Student: A cysteine stands out at this site, in a loop between a threonine and a glycine. The target is a NifU-like protein from Leuconostoc: MTLHNLDQIYRQAVLDYAQHPHHKAPVTKADSCQIEQYNPTCGDIIRLALTVEHQTIVACHFDGEGCAISTASASIMMDLIIAQSLVTTKEQIKLFSRMVTGDDGDYKMLGDAQMLAGVTQFPARVKCATLPWHALSLLIQQIEEE

The starting binder is an antibody Fv: VH: QVQLQESGPGLVKPSETLSLTCTVSGFSISDNILHWVRQAPGKGLEWLGVIPPKGSPKYNTPFTSRLTISVDTSKNQFSLKLSSVTAADTAVYYCARRVSHYLAHWGQGTLVTVSS VL: EIVLTQSPDFQSVTPKEKVTITCRASQSVLDDLHWYQQKPDQSPKLLIKHASKLASGIPSRFSGSGSGTDFTLTINSLEAEDAATYYCQQQMDSVTTFGQGTKLEIK

Co-folded model of the target and the binder:
């Protein structure tokens, strides 16, 4: 029923974002708040950069070498987190992890990222989907410890 | 400049163990995913297995009982052992570095002939 | 296991012509389909990554297209040096598979 429709939406969203990613731009030495993360399961590399003002993400972009799943996940994540507080963003990271591991729950706070629940059909690719969110969690931790 | 180089004996007797080493430069094997692929004369590419930097190797199903892939990070080397070889194991053996889901860099290959 | 089937197995081609090679996956691999060129007595060389992205240093006469199960490699104006065997590859799950290969020879 609705699960079959989510699978079709997931596949289309992944392909659309892989061809037209939002927020993809070079991460360079000029980006003071940045991190690089590597997925040891698939070999994808992501770099994230954030601009944070008054505990709010006011700008973000990413680059790297990744598959369609990790690229789409990063793009959707950045659409979601722009203009959000760090507190809200950390809650969203926790919810995303629960969603892609198959836990039941209310994921409305994830907005369009709910489409990525379809990755559960490909257990070997779950870490492709989580790579940007893990990198984001570590970058927020780095920002808050400074 | 990324380089991979296979080495080992070119001739192996039937029933013995084929042993190959891949020496790499321009990157650290502790941070990279490495594959073995072979090609019998006149035939296509056959995937043998993969080793992630901090995990267990994964093998192609026909080889699970005979194949061992391992790493030695102190020497920046990774290795292949294939036991109980037959003439069907005669092939050029390649090591390769994976980036994302594709094999970005390949060694030049080494021919191993299985013959009495 | 995801099986990749290439077509044709062999093609005799004329320089300057447009050449297409297809690869069909037994189930969806999204855009996780990559193409390699292997010239006689050489290692495979990456041509196309993620279905359509040209690898570094590859001439623009090569292009790739497709998603899901049906993929195409195109050589828009064949050069004599393009005589080689071409392979598609996927790694959608933990297992890597290759197509059986397509050999191009110059007439």
């Amino acid at each position: 029923m609705t699960l079959h429709n989510l699978d079709q939406i997931y596949r289309q969203a992944v392909l659309d974002y892989a061809q037209h990613p939002h927020h993809k731009a070079p991460v360079t030495k000029a980006d003071s708040c940045q991190i690089e993360q590597y997925n040891p399961t698939c070999g994808d590399i992501i770099r994230l950069a954030l601009t944070v003002e008054h505990q709010t993400i006011v700008a973000c972009h990413f680059d790297g070498e990744g598959c369609a799943i990790s690229t789409a996940s990063a793009s959707i994540m950045m659409d979601l987190i722009i203009a959000q507080s760090l507190v809200t963003t950390k809650e969203q990271i926790k919810l995303f992890s629960r969603m892609v591991t198959g836990d039941d729950g209310d994921y409305k706070m994830l907005g369009d990222a709910q489409m990525l629940a379809g990755v559960t059909q490909f257990p070997a690719r779950v870490k492709c989907a989580t790579l940007p969110w893990h990198a984001l969690s570590l970058l927020i931790q780095q920002i808050e410890e400074e | 400049q990324v380089q991979l180089q296979e080495s080992g004996p070119g001739l192996v007797k039937p029933s013995e163990t084929l042993s190959l080493t891949c020496t790499v430069s321009g990157f650290s094997i502790s941070d990279n995913i490495l594959h073995w692929v072979r090609q019998a004369p006149g035939k296509g590419l056959e995937w043998l297995g993969v080793i992630p930097p901090k995990g267990s190797p994964k093998y192609n199903t026909p080889f699970t009982s005979r194949l061992t892939i391992s790493v030695d990070t102190s020497k920046n080397q990774f290795s292949l052992k294939l036991s109980s070889v037959t003439a069907a194991d005669t092939a050029v053996y390649y090591c390769a570095r994976r980036v994302s889901h594709y094999l970005a860099h390949w060694g030049q290959g080494t021919l191993v002939t299985v013959s009495s | 296991e995801i099986v990749l089937t290439q077509s044709p197995d062999f093609q005799s081609v004329t320089p300057k012509e447009k050449v297409t090679i297809t690869c069909r996956a037994s189930q969806s691999v999204l855009d996780d389909l990559h193409w390699y060129q292997q010239k006689p007595d050489q290692s495979p060389k990456l041509l196309i990554k993620h279905a359509s992205k040209l690898a570094s240093g590859i001439p623009s006469r090569f292009s790739g297209s497709g998603s899901g199960t049906d993929f195409t490699l195109t050589i828009n104006s064949l050069e004599a040096e393009d005589a080689a065997t071409y392979y598609c590859q996927q790694q959608m799950d933990s297992v890597t598979t290759f197509g059986q290969g397509t050999k191009l020879e110059i007439k």

Tutor: That is target Cys42. Numbering runs sequentially along each chain, with no antibody scheme. All structures here are modelled and all binding effects computed from them, not measured.

Student: Light-chain Met92 rests against target Phe122 and Arg125. Does p.Met92Phe leave the antibody binding better or worse than the starting design?

Tutor: Better, by prediction, so this becomes the parent, the design that further swaps build on. Phenylalanine keeps the Phe122 contact and a backbone hydrogen bond to Arg125. Its ring probably suits an aromatic neighbour better than flexible methionine does.

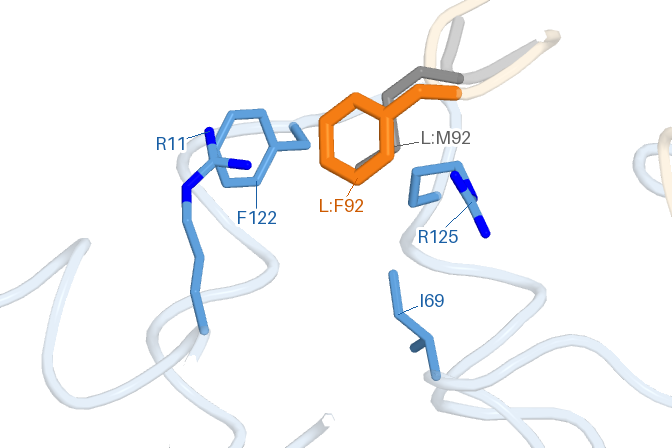
Light-chain p.Met92Phe near target Phe122 and Arg125, with the old side chain gray, the new one orange and target residues blue. Dashes in these pictures mark polar contacts in a single prediction; the description keeps to bonds found in a majority of the models.

Student: Take heavy-chain p.Pro53Leu + p.Ser100Val with light-chain p.Phe92Glu + p.Asp93Tyr. On the target, the proline meets Pro40, the serine hydrogen-bonds to Gly43, Asp44 and Cys67, the phenylalanine meets Phe122, and the aspartate grazes Ala124. Stronger or weaker?

Tutor: Far weaker in the prediction, with no reliable placement. Losing the serine hydroxyl or the aromatic ring could matter, but the swaps cannot be separated.

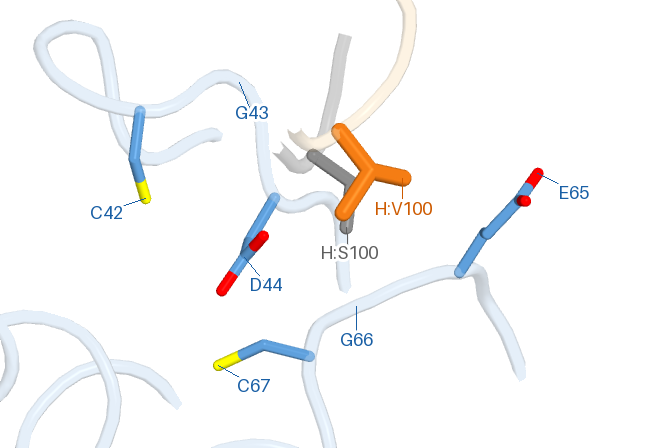
Heavy-chain p.Ser100Val among target Gly43, Asp44 and Glu65.

Student: Heavy-chain Asp31 bonds through its backbone to target Tyr38, while Ile33 and Pro53 share target Pro40. Light-chain Ser28 bonds to target Arg11. Does heavy-chain p.Asp31Ser + p.Ile33Leu + p.Pro53Val with light-chain p.Ser28Asn change the hold?

Tutor: Not really; predicted binding is similar, and the parent stays. Leucine covers target Pro40 through Cys42 as isoleucine does, and asparagine still reaches Arg11. The Tyr38 bond and heavy-chain position 53's contact fade at little apparent net cost.

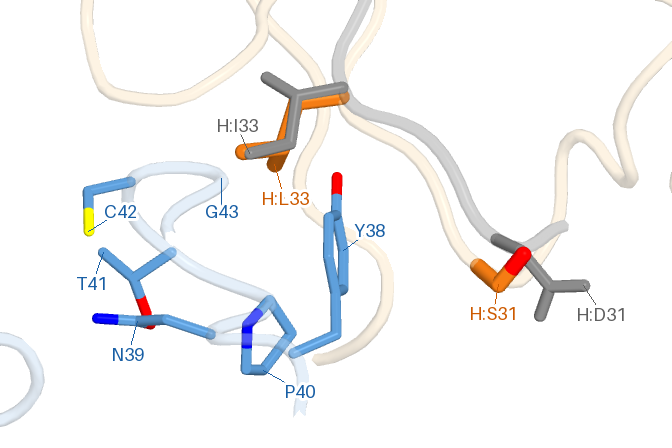
Heavy-chain p.Ile33Leu + p.Asp31Ser along target Tyr38 through Gly43.

Student: Heavy-chain Ser100 bonds to target Asp44, and light-chain Phe92 meets target Phe122. Is p.Ser100Arg + p.Phe92Tyr better or worse?

Tutor: Far worse, as modelled. No convincing complex forms. Arginine may be too long for the serine's space despite the acids nearby, though the tyrosine could contribute.

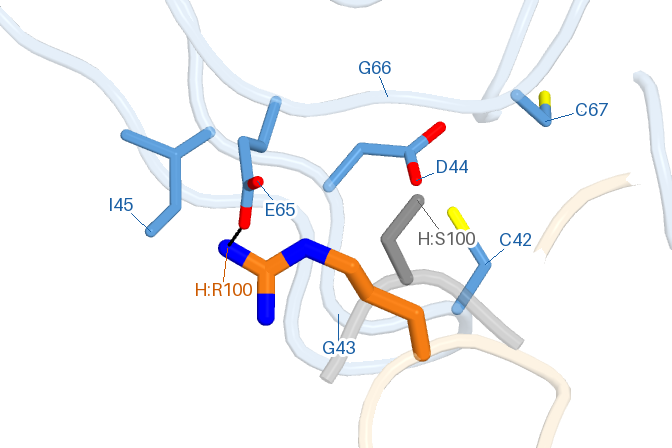
Heavy-chain p.Ser100Arg near target Asp44, Ile45 and Glu65.

Student: Heavy-chain Arg98 contacts target Thr41 and Cys42, and light-chain Gln91 brushes target Arg125. Is p.Arg98Gln + p.Gln91Asp stronger or weaker?

Tutor: Predicted stronger, and both swaps enter the parent. The new glutamine hydrogen-bonds to the Cys42 backbone. The aspartate makes no stable contact here, although its charge may complement Arg125. Either could be responsible.

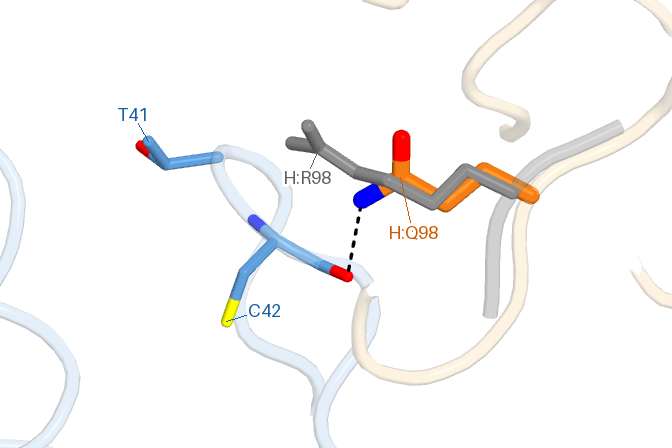
Heavy-chain p.Arg98Gln beside target Thr41 and Cys42.

Student: Consider heavy-chain p.Ser100Ile with light-chain p.Leu30Tyr + p.His50Asn + p.Lys53His. On the target, the serine now bonds to Cys42, Gly43 and Asp44, the leucine touches Arg11, Leu15 and Ile69, the histidine meets Cys67, and the lysine lies near Lys24. Any difference in hold?

Tutor: Yes, a large predicted loss, with no dependable docking. Branched isoleucine may crowd the Cys42 loop, but it has three companions that could also hurt.

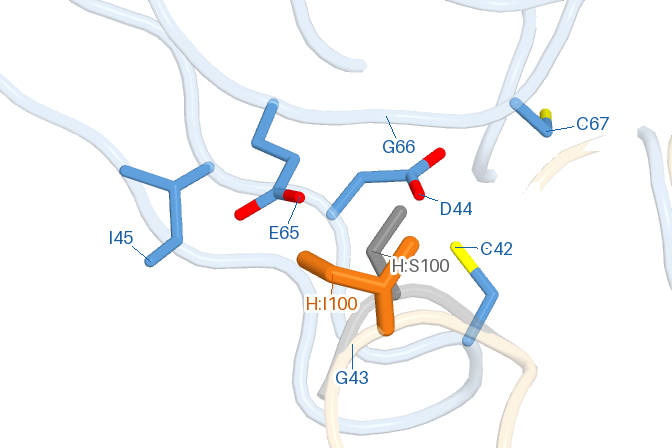
Heavy-chain p.Ser100Ile near target Cys42, Gly43 and Asp44.

Student: Heavy-chain p.Ser100His replaces that same hydrogen-bonded serine and nothing else. Tell me whether this variant binds the target better or worse than the parent.

Tutor: Far worse, the prediction says. This single CDR-H3 swap leaves the antibody without a trustworthy position. Serine's small size probably lets the two backbones pair while its hydroxyl reaches target Asp44.

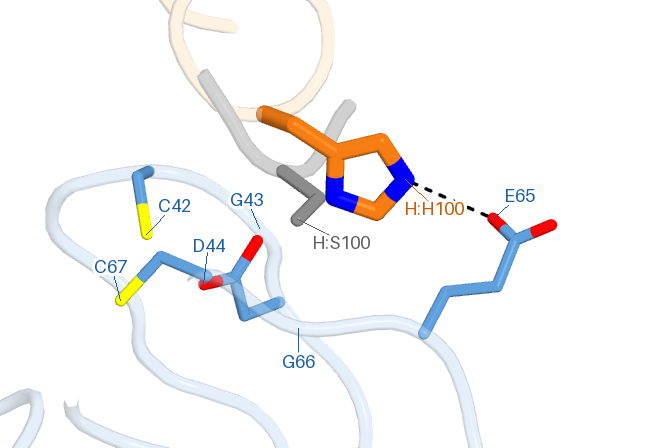
Heavy-chain p.Ser100His among target Cys42, Asp44 and Glu65.

Student: Light-chain Asp93 only skims target Ala124. Is p.Asp93Ser stronger or weaker?

Tutor: Neither; computed binding is about equal, so the aspartate stays. Serine also just skims Ala124, suggesting that this edge position contributes little.

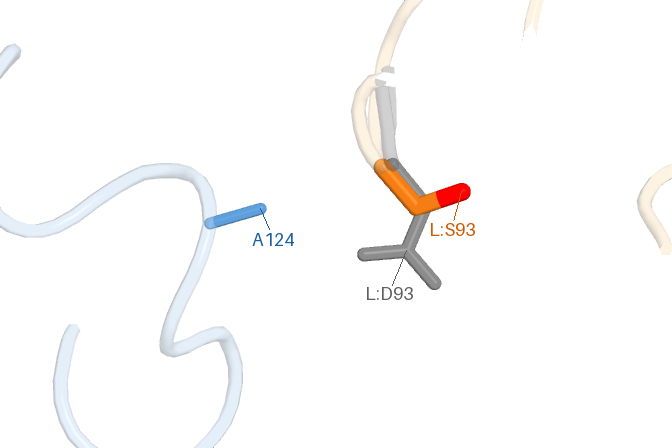
Light-chain p.Asp93Ser beside target Ala124.

Student: Light-chain Asp31 bonds to the backbone of target Ala68, and light-chain Phe92 lies against target Phe122 and Arg125. Does the p.Asp31Leu + p.Phe92Leu variant hold differently?

Tutor: Yes, it is predicted to hold less well. Light-chain Leu31 reaches target Leu15, Ala18 and Gln19 but gives up the hydrogen bond. Light-chain Leu92 keeps its backbone bond to Arg125 but no longer presses against it. The added nonpolar contact apparently fails to repay those losses.

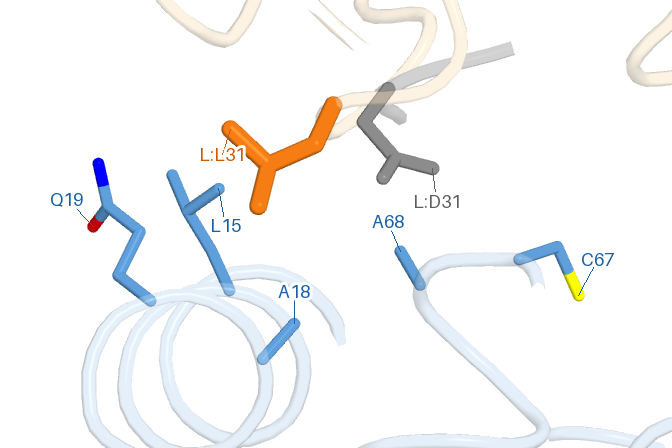
Light-chain p.Asp31Leu near target Leu15, Ala18, Gln19 and Ala68.

Student: What about heavy-chain p.Asn32Phe + p.Ile33Glu + p.His101Val with light-chain p.Phe92Asp? On the target, the asparagine grazes Tyr38, the isoleucine covers Pro40 through Cys42, the histidine meets Cys42, Cys67 and Arg125, and the phenylalanine meets Phe122. Better or worse?

Tutor: Far worse by prediction, and the arrangement becomes uncertain. Putting acids at two nonpolar contacts is plausibly costly, since charges resist leaving water, but no swap is isolated.

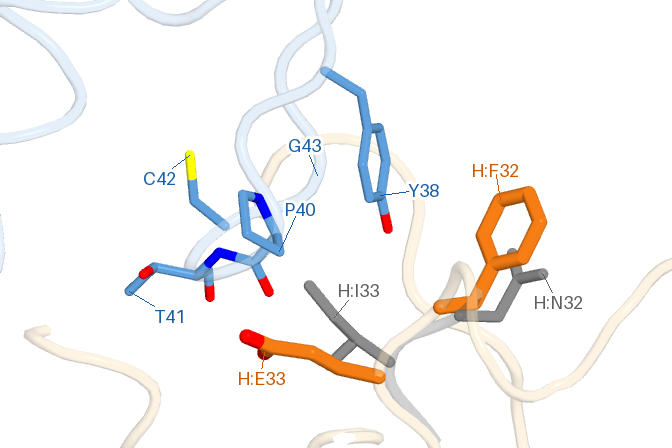
Heavy-chain p.Ile33Glu + p.Asn32Phe, overlaid on the parent's pose, near target Tyr38, Pro40 and Cys42.

Student: Heavy-chain Asp31 has its backbone bond to target Tyr38, while Lys54 and Ala104 on that chain lack stable contacts. Light-chain Asp31 bonds to target Ala68. Is heavy-chain p.Asp31Lys + p.Lys54Asp + p.Ala104Asp with light-chain p.Asp31Thr stronger or weaker?

Tutor: Stronger, as computed, and all four join the parent. The new lysine keeps the Tyr38 bond, and neither new aspartate settles on the target. Threonine touches target Gln19, while light-chain Leu30 gains contact with Ala68 and light-chain Asp32 bonds to its backbone. A better-seated CDR-L1 may explain the gain, though the heavy-chain swaps could share in it.

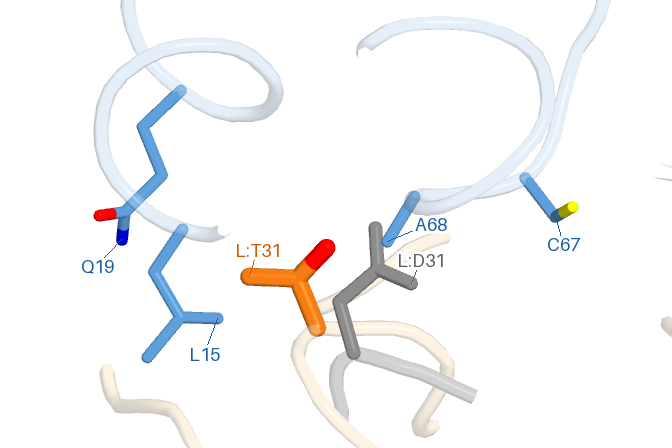
Light-chain p.Asp31Thr near target Gln19, Cys67 and Ala68.

Student: Heavy-chain Val99 brushes the target's Cys42 loop, and its neighbours Ser100 and His101 pair with that loop's backbone. Light-chain Leu30 meets target Leu15, Ala68 and Ile69. Does heavy-chain p.Val99Asn + p.Ser100Arg + p.His101Glu with light-chain p.Leu30Phe alter the hold?

Tutor: Yes, the predicted hold drops sharply, leaving no credible binding geometry. Replacing the serine may be enough, and glutamate also brings negative charge toward target Asp44 and Glu65.

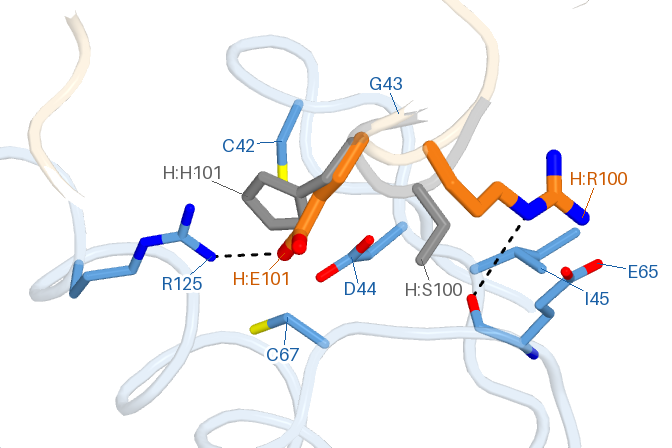
Heavy-chain p.Ser100Arg + p.His101Glu near target Cys42, Asp44, Glu65 and Arg125.

Student: Take heavy-chain p.Ile33Trp + p.Pro53Tyr with light-chain p.Lys53Trp + p.Phe92Gln. On the target, the isoleucine and proline share Pro40, the lysine sits near Lys24, and the phenylalanine touches Ile69, Phe122 and Arg125. Better or worse?

Tutor: Far worse in the modelling, with contacts too uncertain to read. Two large rings may overcrowd Pro40, and glutamine removes an aromatic surface.

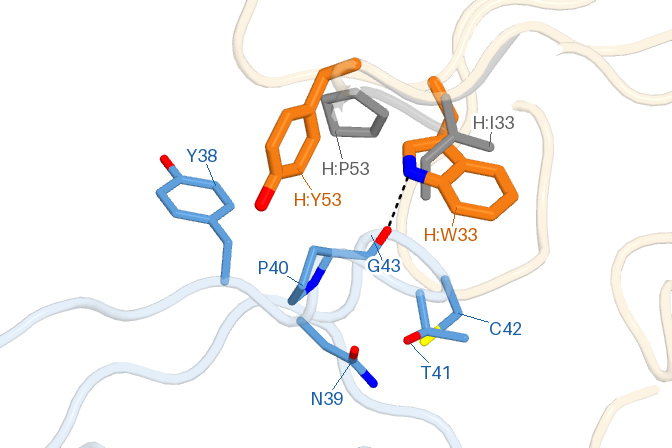
Heavy-chain p.Ile33Trp + p.Pro53Tyr around target Tyr38, Pro40 and Cys42.

Student: Heavy-chain Ser100 bonds to target Cys42, Gly43, Asp44 and Glu65, and light-chain Thr31 touches target Gln19. Is p.Ser100Asn + p.Thr31His stronger or weaker?

Tutor: Predicted far weaker. Asparagine keeps the Cys42 backbone bond and gains a bond to target Cys67, but loses the others. Histidine meets target Ala68 instead of Gln19. Polarity alone seems unable to replace serine's fit, although the histidine may share the blame.

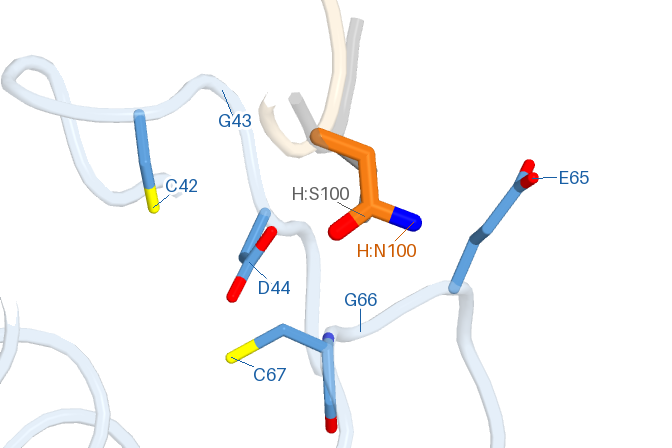
Heavy-chain p.Ser100Asn among target Cys42, Asp44, Glu65 and Cys67.

Student: Light-chain Asp32 forms a salt bridge with target Arg125, and light-chain Phe92 touches target Ile69, Phe122 and Arg125. Does p.Asp32Glu + p.Phe92Trp hold any differently?

Tutor: Not really; expected binding is about the same, so the parent stays. Tryptophan preserves the phenylalanine's contacts. Glutamate loses the salt bridge but keeps the bond to target Ala68 and now leans on that residue, perhaps compensating.

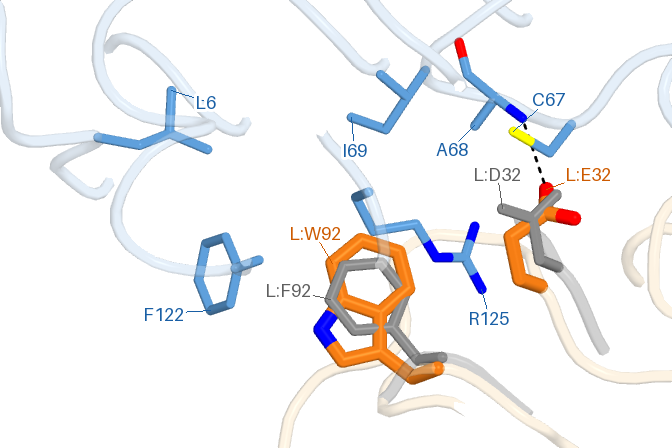
Light-chain p.Phe92Trp + p.Asp32Glu near target Ala68, Ile69, Phe122 and Arg125.

Student: Which design is best overall?

Tutor: The one carrying heavy-chain p.Asp31Lys + p.Lys54Asp + p.Arg98Gln + p.Ala104Asp and light-chain p.Asp31Thr + p.Gln91Asp + p.Met92Phe. It has a confidently modelled interface and is predicted to bind far better than the start: VH: QVQLQESGPGLVKPSETLSLTCTVSGFSISKNILHWVRQAPGKGLEWLGVIPPDGSPKYNTPFTSRLTISVDTSKNQFSLKLSSVTAADTAVYYCARQVSHYLDHWGQGTLVTVSS VL: EIVLTQSPDFQSVTPKEKVTITCRASQSVLTDLHWYQQKPDQSPKLLIKHASKLASGIPSRFSGSGSGTDFTLTINSLEAEDAATYYCQQDFDSVTTFGQGTKLEIK

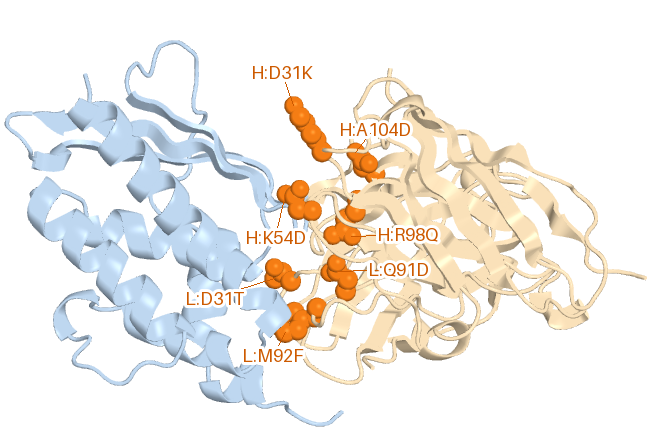
The final complex, with the target pale blue, the binder pale orange and side chains that differ from the start as orange spheres.

Student: What does this target want from a binder?

Tutor: The predictions favor a close backbone pairing with its Cys42 loop. On the heavy chain, that means small, hydroxyl-bearing Ser100, supported by Gln98 and His101, with an aliphatic residue at 33 over target Pro40. Heavy-chain Tyr102 and light-chain Lys49 engage target Glu65, though neither is varied.

On the light chain, they favor an aromatic at 92 against target Phe122: phenylalanine, or possibly tryptophan. Light-chain Asp32 and Asp91 both form salt bridges with target Arg125 in the final model, while Leu30 and Thr31 on that chain cover target Leu15 and Gln19. Several of these preferences rest on grouped swaps.

Above all, the predictions argue against enlarging heavy-chain Ser100. More tentatively, they discourage acids or bulky rings over target Pro40, and nonaromatic residues at light-chain position 92.